Designing a helical minibinder against a Bet v I/Major latex protein domain

A tyrosine on a β-strand offers its hydrogen-bonding hydroxyl amid the largely hydrophobic side chains of this site. The target is a Bet v I/Major latex protein domain-containing protein from Mesangiospermae, and the binder is a 63-residue design with two helices. All structures and binding outcomes here are computed, and none is measured.

Target sequence: MGVTTYTQEFTCSVAPARMFKALILDSDNLIPKLMPKSIKNVELIHGDGGVGSIKQTNFPEGSHFKYLKNRIDALDVDNCVCKYTTIEGDVIGDKLESISYELKFEASGAGCVCKMTSHYHTKGDFVLKEEEIKAGKDQAVGMYKVVEEYLLANPNVYA

Starting binder: GKSKEEERAELLKDLERFFRNMVEEVREKFENGEISPDEVQVAAIAALQLMAQLSPKLIIIGN

Predicted complex (target, then binder):
Amino acid sequence: MGVTTYTQEFTCSVAPARMFKALILDSDNLIPKLMPKSIKNVELIHGDGGVGSIKQTNFPEGSHFKYLKNRIDALDVDNCVCKYTTIEGDVIGDKLESISYELKFEASGAGCVCKMTSHYHTKGDFVLKEEEIKAGKDQAVGMYKVVEEYLLANPNVYA
Amino acid sequence: GKSKEEERAELLKDLERFFRNMVEEVREKFENGEISPDEVQVAAIAALQLMAQLSPKLIIIGN
Repeated sequence: MGVTTYTQEFTCSVAPARMFKALILDSDNLIPKLMPKSIKNVELIHGDGGVGSIKQTNFPEGSHFKYLKNRIDALDVDNCVCKYTTIEGDVIGDKLESISYELKFEASGAGCVCKMTSHYHTKGDFVLKEEEIKAGKDQAVGMYKVVEEYLLANPNVYA
Repeated sequence: GKSKEEERAELLKDLERFFRNMVEEVREKFENGEISPDEVQVAAIAALQLMAQLSPKLIIIGN
């Protein structure tokens, strides 16, 4: 049994409080609307949305993934910090007990730095190496940078 | 049957397609004027975090 921790930071042009509100506080409504072909819905299956609540992300039929259940562990609105734990889903089973996350949004100019920390809680003798986690995350960051570069190159698309 | 290496390669392709589809969907909505630049950034970060939640399956299968 062990815990492997990995942290990544990203910059964006949206202020911390606005990003926190959209991604954390209003995400159940907003995220499925932004990506309906990839995310079917997010259901509040326990609690009122605060600490201790369990939210289930459901994926469209035919997707490789079925669902994720996330428990809200902490909400610090003043400091724009959310902690949550994936307690059930396709990745949770014989090798992984759970994965806990911390998202923190810190001011940087007119935008923010988003700090994304993951804690992988392994079962038994399974050892999760940091370089394996980093390689997968680096690929996702590369694709995010393509989106960011597009936005910077096209600031007047919505004039 | 499939080896662990083949299973991991298939999952990697599926994850890349899943992420690419999210990005393309958001870009299309942005180009069509359906979402704001701020909402694109929100969606991009959401997609990145979602990939962080799903990608550990690659590591599990590879072991």

Every change is made in the binder. Each mutant is built on, and compared with, the baseline, meaning the best design so far.

1. P37R with V42I is predicted to raise binding over the starting design, and both changes enter the baseline. In helix 2, I42 keeps the valine's contacts with target M19, A22 and L23, and its extra carbon may fill that hydrophobic patch better. R37 gives up the proline's packing on target Y158 and only grazes L152 and P155. The two contributions cannot be separated.

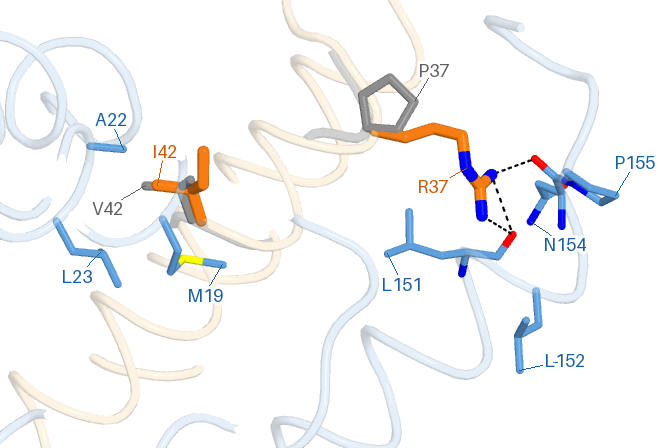
V42I and P37R near target M19, A22, L23, L152 and P155, with old side chains gray, new ones orange and target residues blue. Only one of the repeated predictions is pictured each time, with dashes for its possible hydrogen bonds; the description keeps to bonds found in a majority of the models.

2. With D14E and A43V, the modelled interaction suffers. In helix 1, E14 still lies against target H64 but loses the aspartate's hydrogen bond to it. In helix 2, V43 adds target M35 to the alanine's contact with L34, while binder V26 loses M35. The missing bond or crowding by the branched valine could be responsible.

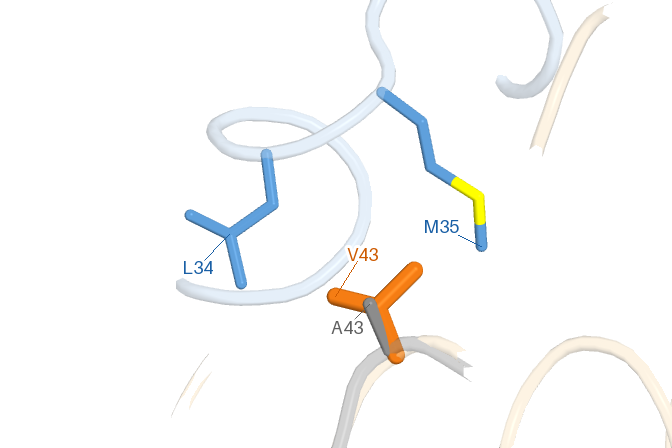
A43V beside target L34 and M35.

3. The mutant carrying I45F and L50E, both in helix 2, appears in the model to be a weaker binder. F45 keeps target M19 and L23, trading Y144 for F10, F105 and C114. E50 keeps target I39 but loses the leucine's contact with F59. A carboxylate plausibly suits these nonpolar neighbours poorly, though the larger ring may also cost something.

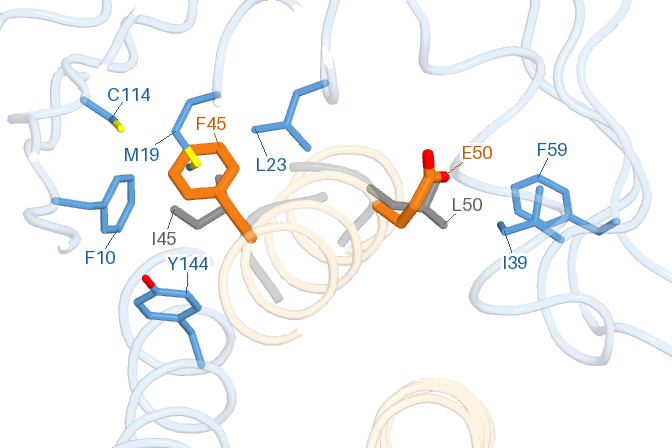
I45F and L50E among target F10, M19, L23, I39, F59, C114 and Y144.

4. According to the model, Q53E with G62Q increases binding, and the pair is carried forward. E53 preserves the glutamine's hydrogen bonds to target N70 and Y84 and its packing on L68, Y84 and Y101; a charged acceptor may strengthen those bonds. At the end of helix 2, Q62 bonds to the backbone of target E132, where glycine had no steady contact, although binder N63 loses its own bond to that residue.

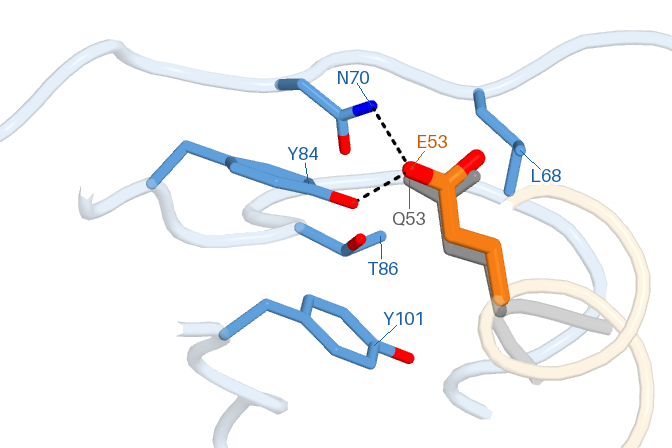
Q53E among target L68, N70, Y84 and Y101.

5. Next to the baseline, the F18L and L54V mutant is expected to bind worse. Both side chains shrink. L18, in helix 1, retains target S38 but loses F59, while V54, in helix 2, retains target F59 and F65 but loses L68. Thinner packing around this aromatic patch is a likely cause.

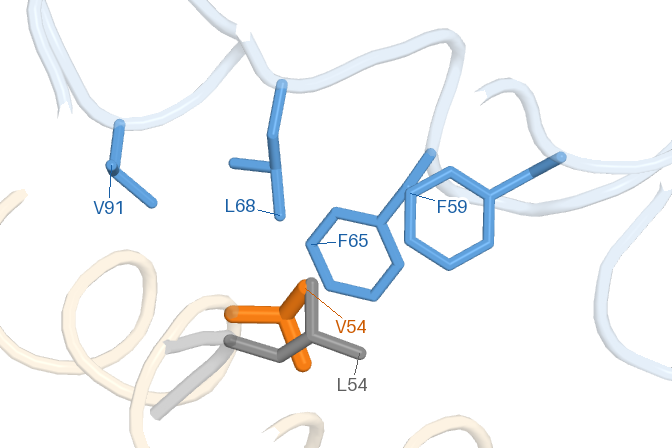
L54V facing target F59, F65 and L68.

6. L12P and F19Y in helix 1 bring predicted binding down. Y19 rests on target M143 as the phenylalanine did, with no hydrogen bond to the target from its added hydroxyl. P12 loses the leucine's faint contacts with target Q139, A140 and M143. Proline may also distort the helix, which would fit binder R8 losing its bond to target Q139.

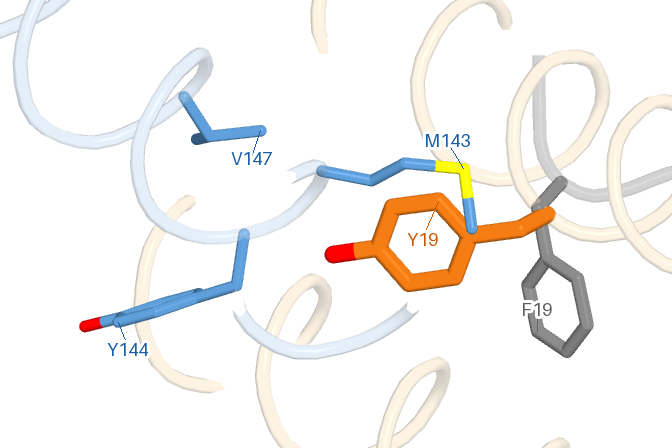
F19Y near target M143, Y144 and V147.

7. The computed interaction is essentially unaffected by E28D and A43G, so the baseline stands. Position 28 in helix 1 makes no steady target contact with either acid. G43 merely brushes target L34 and M35, where alanine rested on L34, suggesting that the methyl group contributes little.

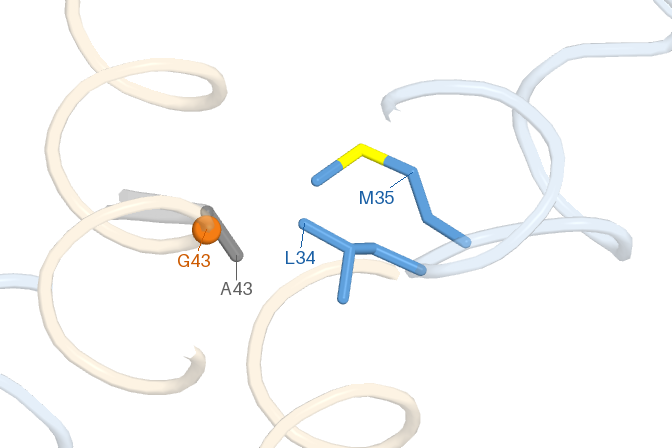
A43G beside target L34 and M35.

8. Modelled with the target, the D38E and A43D mutant is a far weaker binder. At the start of helix 2, E38 retains the aspartate's salt bridge to target R18 and its packing on V14 and R18. D43 puts a charge against target L34 in place of a methyl group. Stripping water from a carboxylate is costly without a polar partner, making A43D the likelier cause.

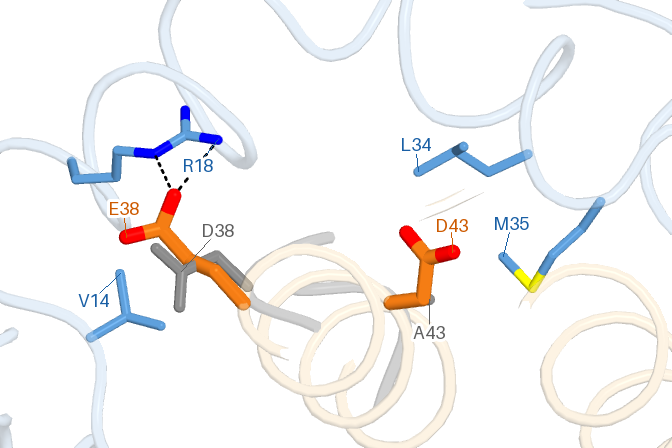
D38E and A43D with target V14, R18, L34 and M35.

9. The model indicates that E16F with V26I, both in helix 1, decreases binding. F16 lies on target M143 as the glutamate did, and I26 adds target M35 to the valine's contact with L151. Binder L15 and V23 lose target M143 and V146, respectively, so the added bulk may unsettle neighbouring packing.

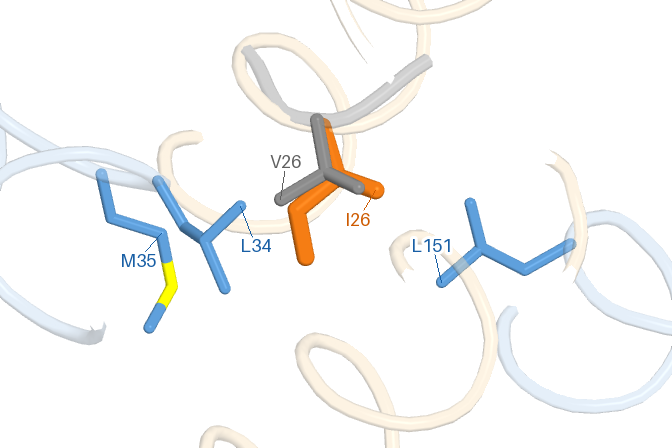
V26I near target L34, M35 and L151.

10. The K29E and I59W mutant is predicted to bind about as well as the baseline and is not kept. In helix 1, E29 has only glancing contact with target L34 and P36, on which the lysine packed. In helix 2, W59 keeps target Y120, L128, I133 and G136 and adds K137, but binder Q62 loses its bond to the target E132 backbone. Gains and losses may cancel.

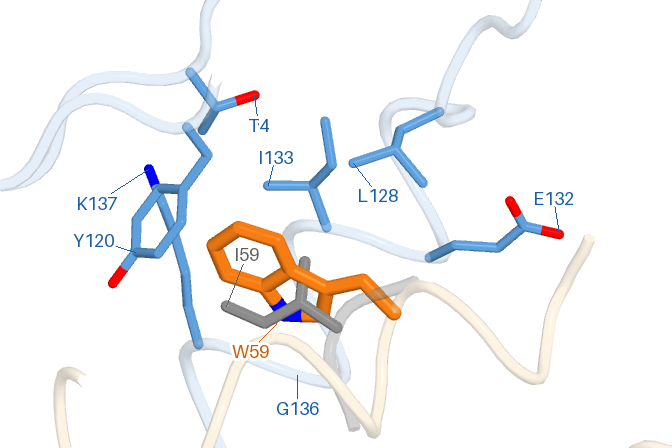
I59W among target Y120, L128, I133, G136 and K137.

11. I35L with L54Q lowers computed binding. L35, in the loop between the helices, settles on target L34, which the isoleucine hardly reached. Q54 keeps only target F65, losing F59 and L68. Both substitutes for L54 lose L68 and occur in weaker mutants, suggesting that leucine's reach and nonpolar character matter here.

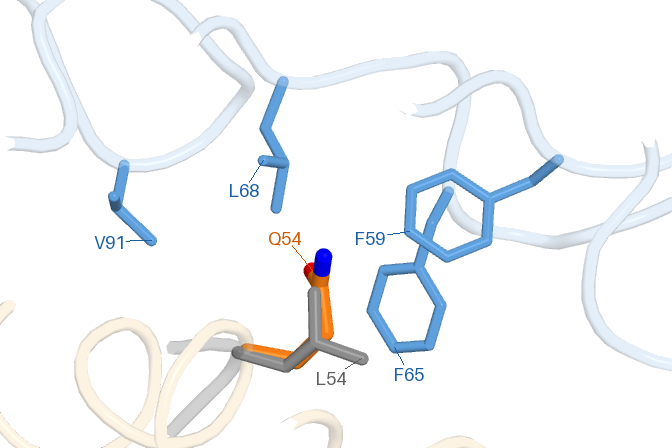
L54Q facing target F59, F65 and L68.

12. With E28D and R37K, the predicted interaction is little altered, and the baseline remains. D28 again has no steady target contact, and K37 loses the arginine's packing on target P155 without replacing it. That contact therefore seems dispensable.

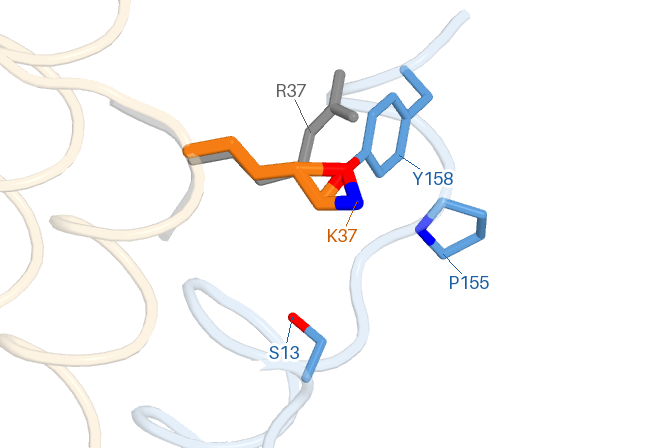
R37K near target S13, P155 and Y158.

13. The E28Q and A52I mutant seems no different as a binder in the model and is set aside. Q28, like the glutamate, has no steady partner. In helix 2, I52 exchanges the alanine's backbone hydrogen bond to target Y101 for packing on Q8, F10, Y101 and M116. There is apparently room for a larger side chain, but no net reward.

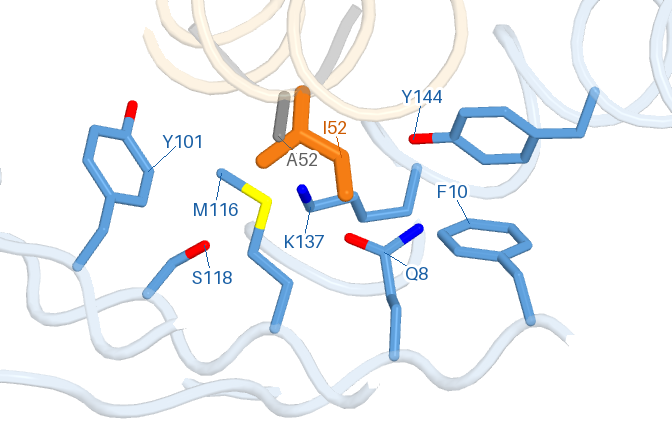
A52I among target Q8, F10, Y101 and M116.

14. According to the model, R27M with A52M leaves binding about where it was, and neither is retained. In helix 1, M27 lies on target Y150, whereas the arginine only skimmed L151. M52 packs on target Y101 and M116 but gives up the backbone bond to Y101. Once more, extra hydrophobic contact at 52 comes with no overall gain.

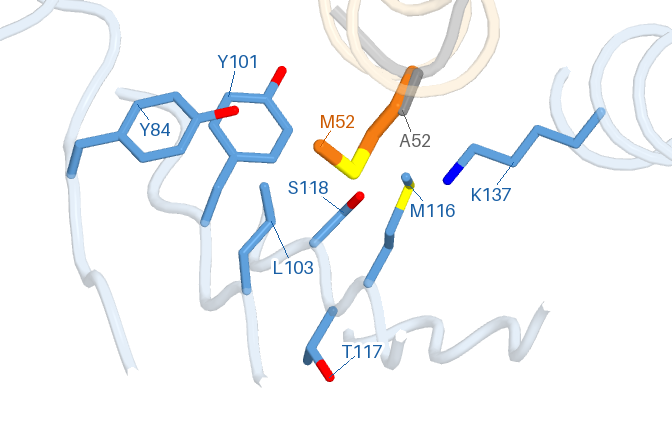
A52M beside target Y101 and M116.

15. Against the baseline, the L48Q and K57A mutant is expected to bind better, and it becomes the new baseline. In helix 2, Q48 keeps the leucine's contacts with target F10, Y144 and V147. A57 packs on target F65, whereas the lysine grazed D90 and V91. Binder M51 gains target V147, and A52 gains target M116 and a backbone bond to Y144. The helix may seat better, but neither change can be credited alone.

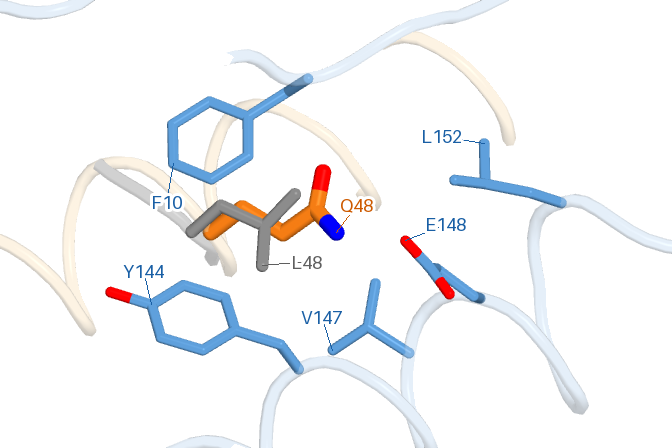
L48Q among target F10, Y144 and V147.

16. F19Q with D38E sends predicted binding down. E38 again preserves the salt bridge to target R18. Q19 packs on target M143, with which the phenylalanine now has only marginal contact, but binder L15 loses M143 and V26 loses target L151. A polar side chain at 19 may disturb the hydrophobic face of helix 1.

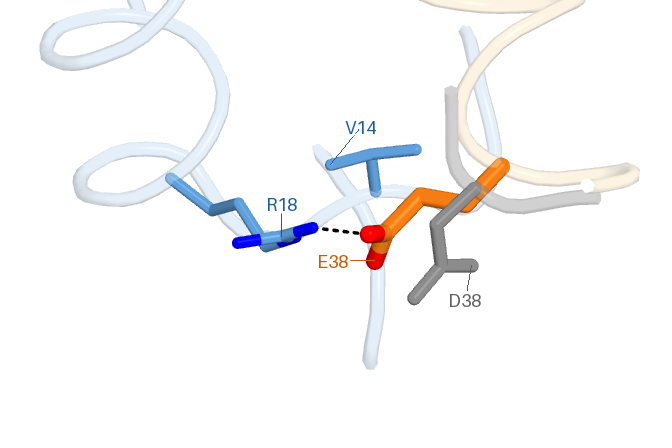
D38E beside target V14 and R18.

17. The modelled interaction barely responds to I59Y and I60E, which are not adopted. Y59 keeps most of the isoleucine's packing, loses target K137 and bonds to the I133 backbone. E60 loses target L128 but stays against K95 and L96 and bonds to the loop backbone from G93 to L96. Backbone amides suit a carboxylate, yet losses elsewhere, including the bond from binder S55 to target K137, may offset this.

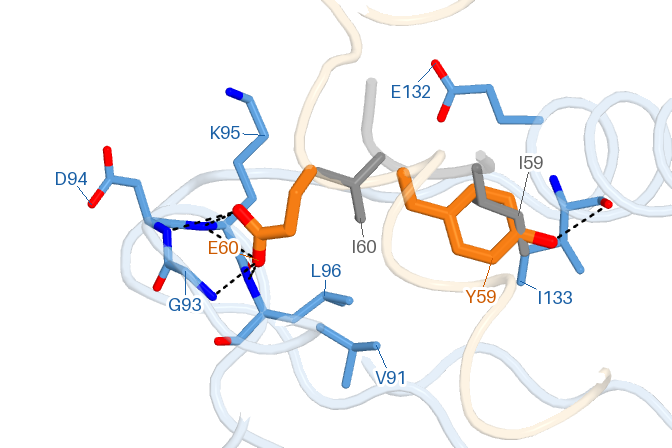
I59Y and I60E near the target G93–L96 loop, E132 and I133.

18. In the modelled complex, the R17Q and S55R mutant looks like a weaker binder. Position 17 in helix 1 has no steady target contact before or after. In helix 2, R55 trades the serine's hydrogen bond to target K137 for bonds to Q139 and the G136 backbone. Binder L15 and E16 both lose target M143, so the long arginine may push helix 1 aside.

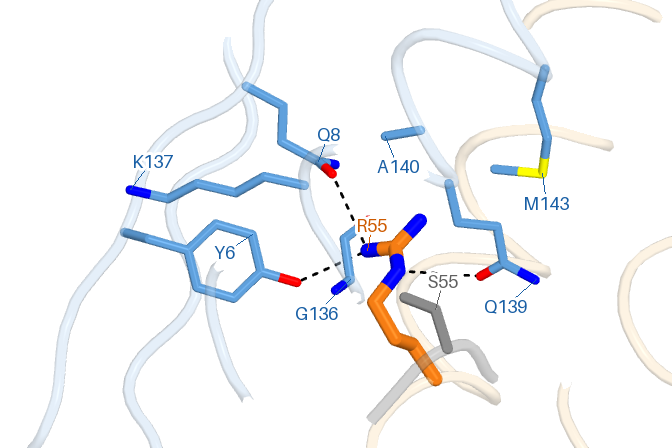
S55R near target G136, K137, Q139 and M143.

19. By the model's estimate, K29M with D38E leaves binding much the same, so the baseline holds. M29 packs on target L34 and P36 as the lysine did, and E38 keeps the salt bridge to target R18. This apparent tolerance of D38E points to A43D and F19Q as the main liabilities in mutants 8 and 16.

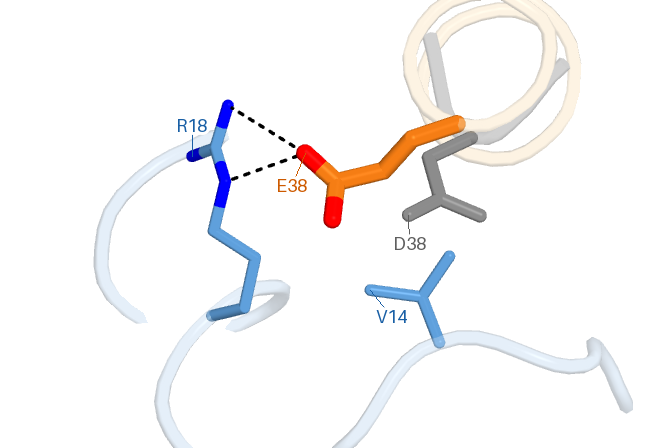
D38E with target V14 and R18.

The best design is mutant 15, which carries P37R, V42I, L48Q, Q53E, K57A and G62Q. It is predicted to bind far better than the starting design, and its interface is modelled with confidence.

Final binder: GKSKEEERAELLKDLERFFRNMVEEVREKFENGEISRDEVQIAAIAAQQLMAELSPALIIIQN

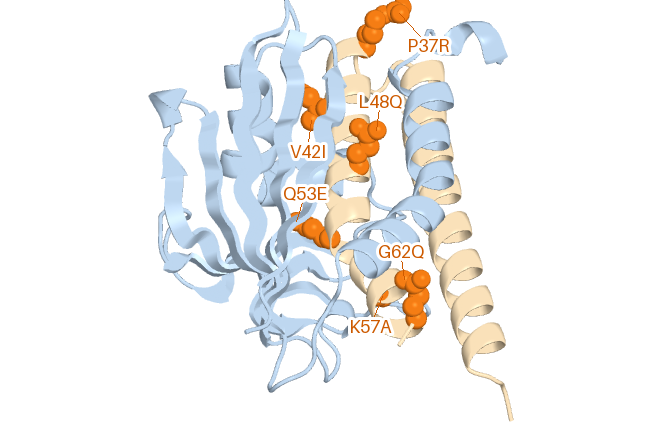
The final complex, with the target pale blue, the binder pale orange and side chains that differ from the start shown as orange spheres.

The predictions favor a binder whose second helix carries most of the interface. Aliphatic side chains suit binder positions 42 and 45, against target M19 and its neighbours, and leucines suit 50 and 54, against target F59 and the F65–L68 patch. Polar groups fit where they have partners: either acid at 38 for target R18, Q49 and E53 for target Y84, a small serine at 55 for target K137, and Q62 for the target E132 backbone. Glutamine at 48 and alanine at 57 are favored as a pair. In helix 1, the models support keeping D14 for target H64, F18 for target F59, and a hydrophobic face along target M143 to L151.

Positions 28, 29, 37, 52, 59 and 60 appear tolerant of the substitutions tried, while 43 is best kept small and uncharged. Although changes come in pairs and individual blame is inferred, the predictions argue most strongly against aspartate at 43. They also discourage a charge at 50, a shorter or polar residue at 54, arginine at 55, polar replacements for F19 and proline within helix 1.